# Helix contacts between a minibinder and an ArsR family regulator

The surface covered by the binder lay on a bacterial ArsR family transcriptional regulator. It included a patch of leucines and histidines, a neighbouring pair of strands, and a helix of mixed charged and nonpolar side chains that ran on into the C-terminal loop.

Target sequence: MSAAIKSLDVRSASRLFKALGDETRLRIVALLSHGELCVCHFESALALTQSNTSRQLAVLKNAGIVEARRDASWVYYRLAPQLDEVCKAQLKALVATFARRDVLREDVERLLRSRGPNACR

The binder was a helical protein of 66 residues that faced this surface with its first and third helices.

Starting binder sequence: DENFDYALRTARRLIRAARDGDRERLAALLAEVEERARRDPGDRLLSDLLSRAHQVLRWEERERRR

Here is the predicted structure of the unmutated complex.
């Protein structure tokens, strides 16, 4: 292999599953499965306040599941790039089992309906 | 769910194109979504995505006019 493939050890797996043991945080991870989104997109999709949304993102960030980057005045979140490819594949597989759930489809519907043409405001 | 994945991915592409003011990309995305929604006309996500693509393009055109 051209690069070391990190294994998910038991301690890291425990932290991962504890952070994912919340409906809202699972929905955030599902929304990030195809790339990064700004905080305002989560507010719209999840129908949550900015403070609650930011709190949930902070829990995921502290667990090493997501990473923030700044682009001008916007803050974007993505699945952490330092997660090994096996862990990323497991998260994507988990999200795939949820894709038919009414909750996740409704989140995307809200994102599609409630946002103005301008992504964040 | 192929339509869920597509809708989420394409929503991000619309958001970026709108933010960049890229009308050619918006028009291309609309055409793509039109074709995809035609293949599955009963899917609510695809119909919402199509409506969104229309709204974004119309909004961009209105903002460019006086």
């Amino acid at each position: 292999m051209s690069a070391a493939i990190k294994s998910l050890d038991v301690r890291s797996a425990s932290r991962l599953f504890k952070a994912l043991g919340d409906e809202t945080r699972l929905r955030i991870v599902a929304l990030l499965s195809h790339g990064e989104l700004c905080v305002c997109h989560f507010e719209s999709a999840l129908a949550l306040t900015q403070s609650n949304t930011s709190r949930q993102l902070a829990v995921l960030k502290n667990a090493g599941i997501v990473e923030a980057r700044r682009d001008a005045s916007w803050v974007y979140y993505r699945l952490a790039p330092q997660l090994d490819e096996v862990c990323k594949a497991q998260l994507k597989a988990l999200v795939a089992t949820f894709a038919r759930r009414d909750v996740l489809r409704e989140d995307v519907e809200r994102l599609l309906r409630s946002r103005g043409p301008n992504a964040c405001r | 769910d192929e339509n869920f994945d597509y809708a989420l991915r394409t929503a991000r592409r619309l958001i970026r194109a709108a933010r960049d003011g890229d009308r050619e990309r918006l028009a291309a995305l609309l055409a793509e979504v039109e074709e995809r929604a035609r293949r599955d006309p009963g899917d609510r996500l695809l119909s919402d995505l199509l409506s969104r693509a229309h709204q974004v393009l119309r909004w961009e055109e209105r903002e460019r006019r006086r």

Nothing here was measured: all structures and outcomes are computed predictions. Each variant was made from, and compared with, the best design up to that point, called the template.

## Helix 1 and the charged contacts

Binder Leu8, in helix 1, was changed to Ile, and the modelled interaction became far weaker. The leucine had rested against target Leu31 and His34, whereas the variant could not be placed reliably on the target. Isoleucine branches closer to the backbone, and that shape may have fitted poorly in these surroundings.

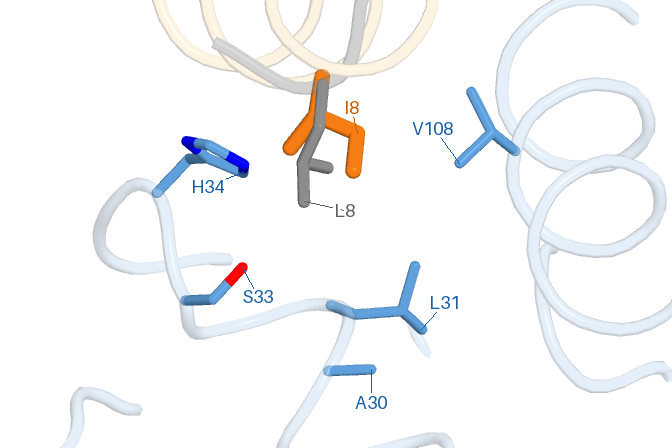
Leu8 to Ile near target Leu31, His34 and Val108, with the old side chain in gray, the new one in orange and target residues in blue. Throughout, dashed lines are the polar contacts of just the one model drawn; the text follows the consensus of the predictions, so the two can differ.

Combining Thr10 to Asn and Arg19 to Pro in helix 1 with Arg23 to Val in helix 2 greatly weakened the modelled interaction. Of the three, only Arg19 had made steady contacts, forming a salt bridge with target Asp71, lying against Trp74 and Tyr76, and hydrogen bonding to that tyrosine. No dependable binding mode remained. Proline cannot make those polar contacts and tends to disrupt helices, making it a likely, though unisolated, cause.

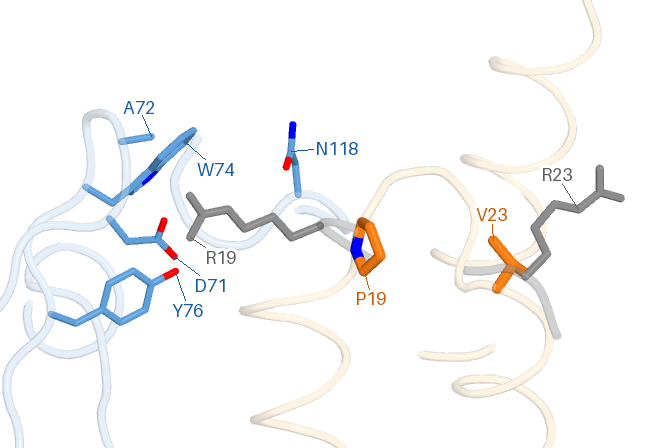
Arg19 to Pro and Arg23 to Val, laid onto the template's pose, with target Asp71, Trp74 and Tyr76.

Arg44 to Phe, in helix 3, gave a much weaker modelled interaction. The arginine had paired with target Glu109 while sitting near the like charge of target Arg113. With phenylalanine the binder had no well-defined position, suggesting that an aromatic ring was a poor exchange for a salt bridge at this charged spot.

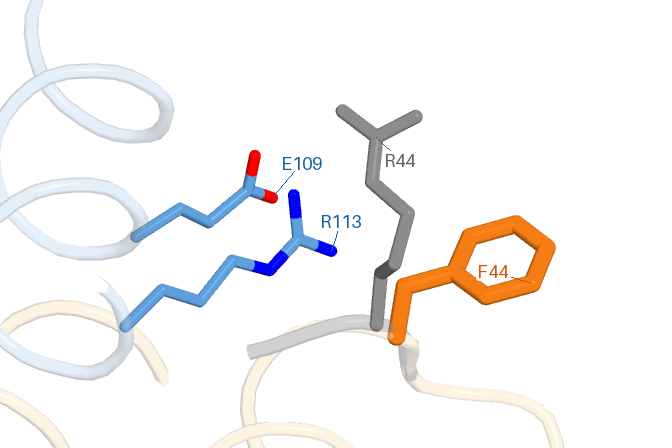
Arg44 to Phe, laid onto the template's pose, with target Glu109 and Arg113.

When Asp1, at the binder's N-terminus, was changed to Leu, the modelled interaction weakened sharply. The aspartate had formed a salt bridge with target Arg105. Leucine cannot pair with a charge, which may be why no convincing complex emerged.

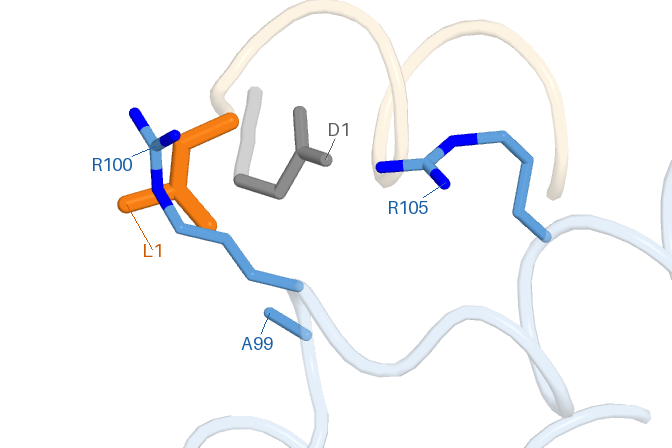
Asp1 to Leu beside target Ala99, Arg100 and Arg105.

## Along the target's C-terminal helix

Asp48 to Leu, in helix 3, made the modelled interaction stronger. The aspartate had formed a salt bridge with target Arg113 but also sat close to the negative Glu109. Leucine nestled against both and reached target Leu112 as well. Long charged side chains have nonpolar stems, so the gain plausibly came from covering these while removing a repulsion. This variant became the template.

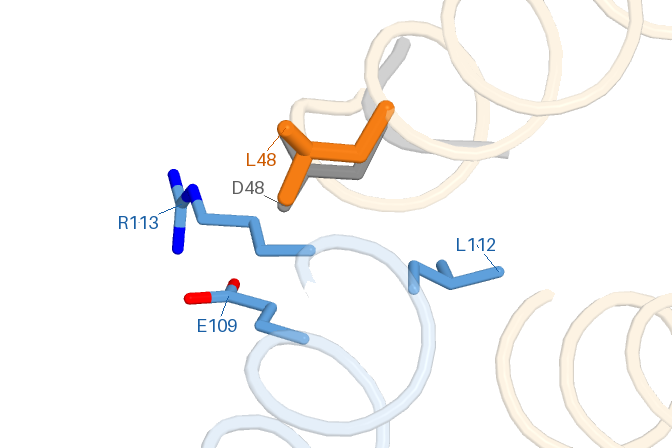
Asp48 to Leu among target Glu109, Leu112 and Arg113.

Three substitutions in helix 1, Ala7 to Glu, Ile15 to Ala and Ala18 to Ser, left the modelled interaction far weaker. Ala7 had grazed target Val108, Ile15 had met target His41, Asn118 and Ala119, and Ala18 had touched target Pro117. The variant's placement was uncertain. Each change shrank a nonpolar side chain or made it polar, so any could have contributed.

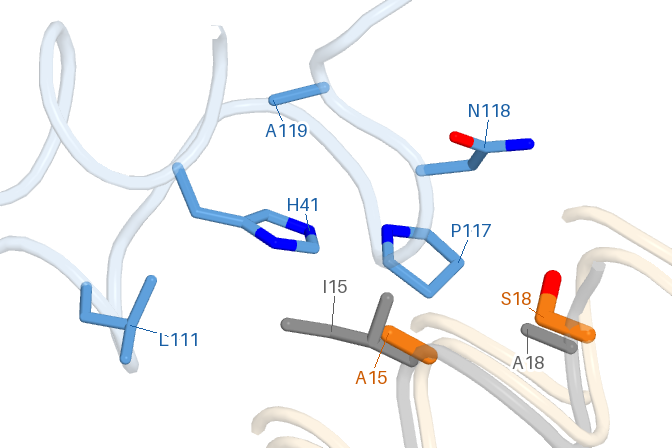
Ile15 to Ala and Ala18 to Ser with target His41, Pro117, Asn118 and Ala119.

With Phe4 to Asp and Asp5 to His in helix 1, plus Arg52 to Ile in helix 3, the modelled interaction grew much weaker. Phe4 had covered target Leu104, Arg105 and Val108, and Asp5 had hydrogen bonded to target His34. Arg52 had lain along target Leu112 and bonded to the backbone of Ser114 and Gly116. No reliable complex was predicted. A charge on a largely nonpolar patch and the loss of backbone hydrogen bonds were both possible causes.

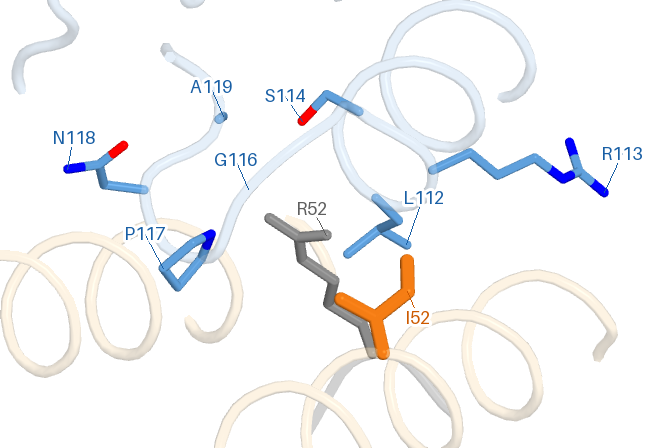
Arg52 to Ile, laid onto the template's pose, with target Leu112, Ser114 and Gly116.

Changing Leu45 to Arg in helix 3 weakened the modelled interaction severely. The leucine had sat among target Arg105, Val108 and Glu109, and the variant found no settled position. Although a glutamate was nearby, arginine probably disturbed the nonpolar packing and brought a like charge toward Arg105.

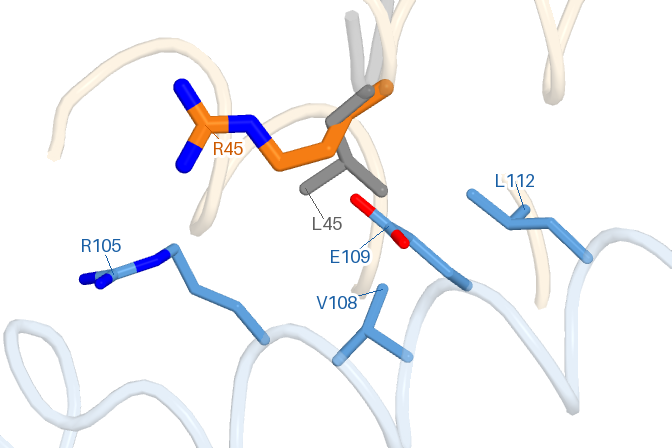
Leu45 to Arg facing target Arg105, Val108 and Glu109.

## The His34 patch and the face of helix 3

Arg12 to Phe, in helix 1, strengthened the modelled interaction. The arginine had hydrogen bonded to the backbone of target His34 and Glu36 while touching His34, Gly35 and Leu37. Phenylalanine gave up the bonds, kept the packing and added target Leu31, suggesting that a broad nonpolar ring suited this patch.

Elsewhere, binder Arg19 gained a salt bridge to target Glu36 and approached the like charge of Arg69, and binder Trp59 reached target Arg121. Binder Asp5 lost its hold on His34, and binder Leu8 no longer touched Leu31. The variant, carrying Phe12 and Leu48, became the template.

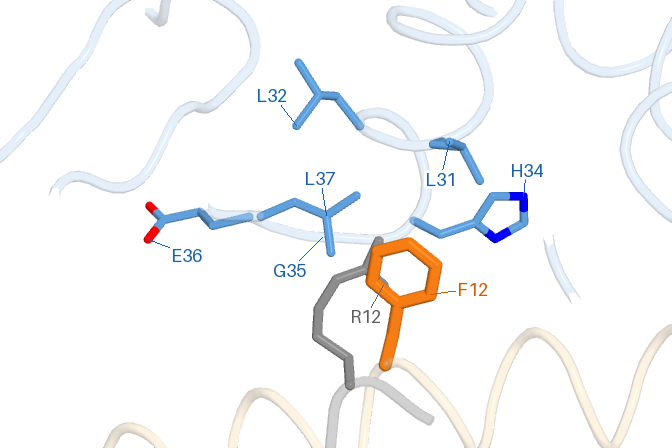
Arg12 to Phe over target Leu31, His34, Gly35 and Leu37.

After Arg52 was changed to Lys in helix 3, the modelled interaction stayed about the same. Lysine still lay against target Leu112, and hydrogen bonded to Ser114 in place of the Gly116 backbone. Either long, positive side chain seemed able to serve here. The template kept arginine.

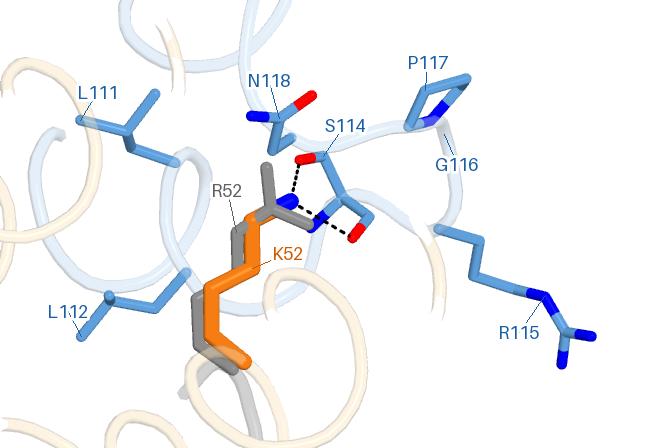
Arg52 to Lys with target Leu112, Ser114 and Gly116.

Leu8 to Ile, tried on the current template, left the modelled interaction essentially unchanged. Both side chains touched target His34 and Val108, and binder Ala18 picked up target Pro117. The same substitution had been very costly in the starting design. With Phe12 now covering target Leu31, the exact shape at position 8 may have mattered less, illustrating how an effect can depend on neighbouring residues. The template stayed as it was.

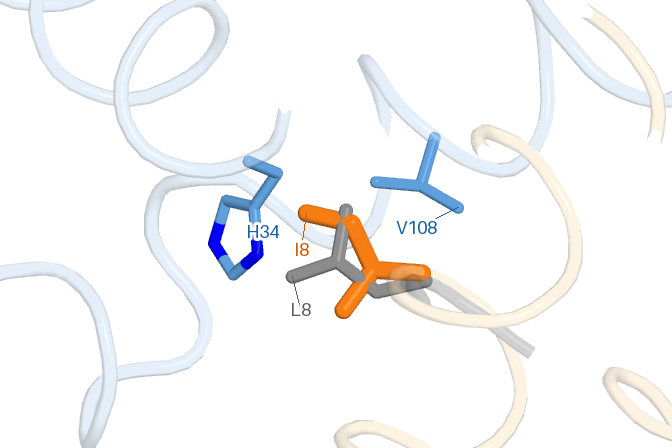
Leu8 to Ile with target His34 and Val108.

A variant joining Asp1 to Tyr, Leu8 to Ile and, in helix 3, Gln55 to Gly had a weaker modelled interaction. Tyr1 only brushed target Arg100, with no salt bridge to Arg105. Ile8 kept the leucine's contacts, while Gly55 lost a light touch on the target's C-terminal loop. Binder Leu45 gained target Arg105, but binder Leu49 and Trp59 parted from target Leu112 and Arg121, respectively. Since Ile8 alone had been neutral, the missing charge pair and glycine's low helix propensity were the likelier causes.

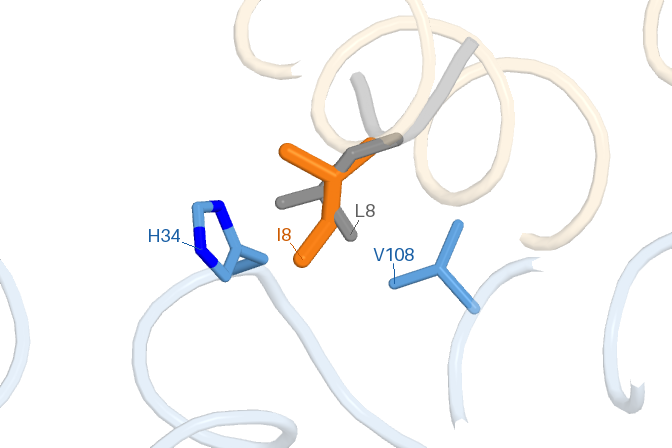
Leu8 to Ile, one of this variant's substitutions, near target His34 and Val108.

Together, Arg44 to Lys, Leu45 to Glu and Leu49 to Ser in helix 3 made the modelled interaction far weaker. Lys44 did not retain the salt bridge to target Glu109, and Ser49 lost target Leu112. Glu45 paired with target Arg105, but binder Asp1 lost that same partner. The binder shifted, moving its Phe4 off target Leu104 and Val108. The new salt bridge apparently could not make up for the wider disruption.

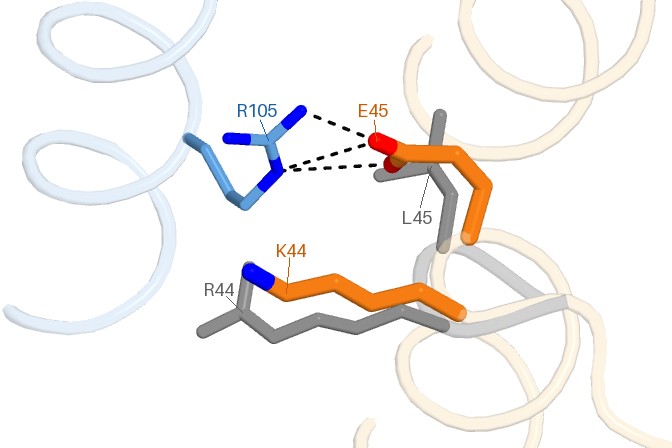
Leu45 to Glu and Arg44 to Lys with target Arg105, the old binder laid onto the new pose.

Phe12 to Leu in helix 1, with Leu48 to Tyr and Trp59 to Ile in helix 3, weakened the modelled interaction. Leu12 kept target His34, Gly35 and Leu37 but fell short of Leu31, which binder Leu8 touched again. Tyr48 had the same partners as leucine, while Ile59 lost target Pro117 and Arg121. The smaller side chains at 12 and 59 may have covered too little surface, although a poor fit of tyrosine could not be excluded.

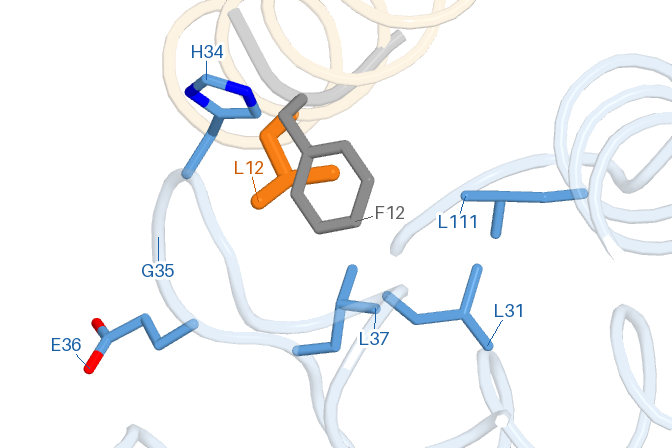
Phe12 to Leu over target Leu31, His34, Gly35 and Leu37.

## The target's C-terminal loop and strands

Gln55 to Met made no appreciable difference to the modelled interaction. Glutamine had skimmed target Ser114, Gly116 and Pro117, whereas methionine settled against Arg115, and binder Arg52 gained a hydrogen bond to the backbone of target Leu111. New contacts did not in themselves bring a predicted gain, and the substitution was not kept.

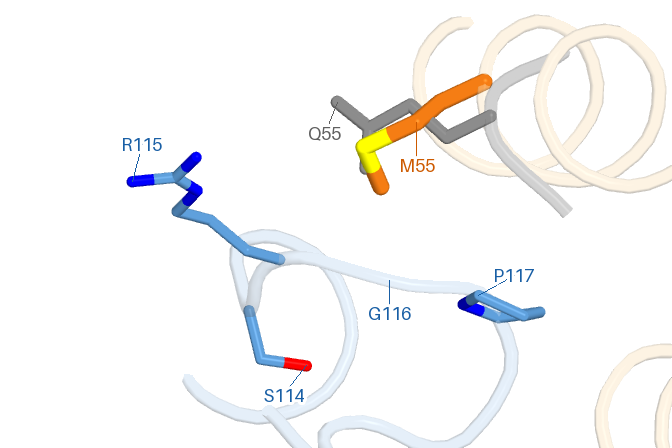
Gln55 to Met beside target Ser114, Arg115, Gly116 and Pro117.

When Leu8 to Ile was combined with Ser51 to Asp and Gln55 to His in helix 3, the modelled interaction got stronger. Ile8 retained target His34 and Val108. His55 leaned on target Arg115, and Asp51 lightly touched it, where serine had made no steady contact. Binder Arg52 came near that arginine's like charge and lost its bond to target Gly116, while binder Trp59 left target Pro117.

An acid and a histidine ring may have complemented Arg115, but the contacts did not fully explain the gain or single out one substitution. All three passed into the template.

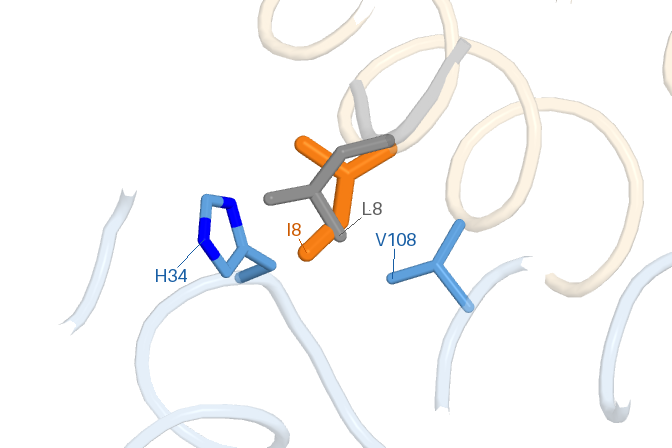
Leu8 to Ile in this variant, with target His34 and Val108.

Ile15 to Asn and Arg19 to Pro in helix 1, together with His55 to Phe, produced a much weaker modelled interaction. Asn15 only grazed target His41, against which isoleucine had packed. Pro19 lost the salt bridges to target Glu36 and Asp71 and hardly reached Tyr76. Phe55 kept target Arg115 and added Gly116, but binder Phe12 slipped off target Leu31. Both variants containing Pro19 had thus fared very poorly, consistent with a need for arginine or an intact helix, though neither isolated it.

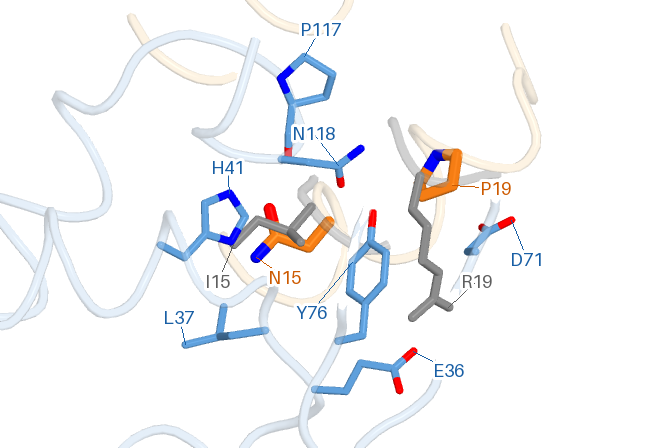
Arg19 to Pro and Ile15 to Asn with target Glu36, His41, Asp71 and Tyr76.

With Ile8 to Arg, Arg52 to Lys and His55 to Asp, the modelled interaction became weaker. All three positions kept their packing partners, and Arg8 and Lys52 added hydrogen bonds to target His34 and Asn118, respectively. Farther away, however, binder Arg19 lost its contact and salt bridge with target Asp71. That loss, or the cost of a charge beside target Val108, may have outweighed the new bonds. Lys52 alone had been neutral on an earlier template.

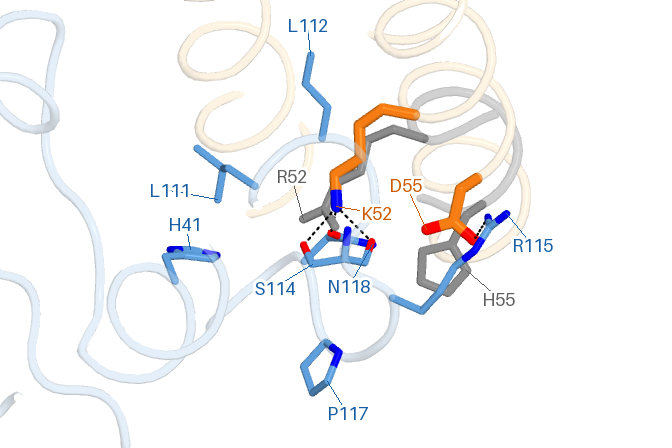
Arg52 to Lys and His55 to Asp with target Leu112, Ser114, Arg115 and Asn118.

Asp20 to Glu, in helix 1, left the modelled interaction much as it was. The aspartate had sat near the like charge of target Asp71, while glutamate made no steady contact. That repulsion was probably minor, and the template kept Asp20.

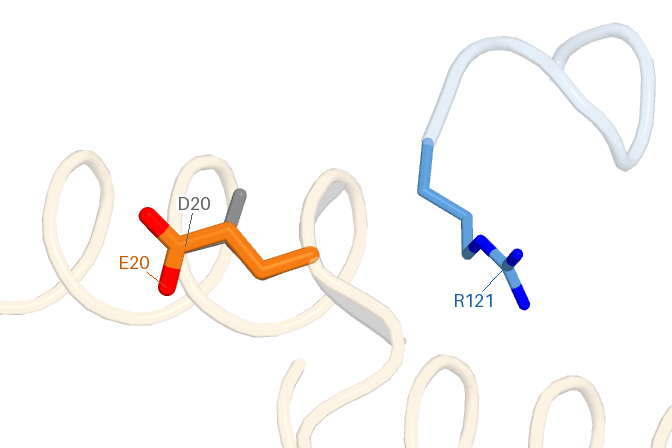
Asp20 to Glu with target Arg121.

## The interface as a whole

The best design carried Leu8 to Ile, Arg12 to Phe, Asp48 to Leu, Ser51 to Asp and Gln55 to His. Its modelled interaction was far stronger than the starting design's, and its interface was predicted with confidence.

Final binder sequence: DENFDYAIRTAFRLIRAARDGDRERLAALLAEVEERARRDPGDRLLSLLLDRAHHVLRWEERERRR

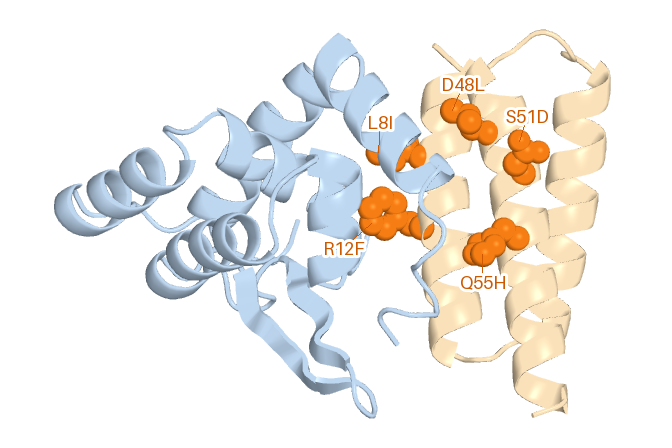
The whole final complex, with the target in pale blue, the binder in pale orange and side chains that differ from the start as orange spheres.

The predictions most clearly favored nonpolar side chains at two binder positions: phenylalanine at 12, over target Leu31, His34 and Leu37, and leucine at 48, against target Glu109, Leu112 and Arg113. Binder Phe4, Ile15, Leu45 and Leu49 extended this packing, and position 8 accepted leucine or isoleucine in the template carrying Phe12 and Leu48.

Around that core, the favored designs kept complementary charges: Asp1 for target Arg105, Arg44 for target Glu109, and Arg19 for target Glu36 and Asp71. The target's C-terminal loop accepted arginine or lysine at binder position 52, while Asp51 and His55 near target Arg115 were favored as part of a group.

The predictions argued against replacing Asp1 or Arg44 with nonpolar residues and against putting a charge at position 45. Less directly, through combined substitutions, they also disfavored proline or glycine within the contacting helices, and small or polar side chains at binder positions 4, 15 and 49.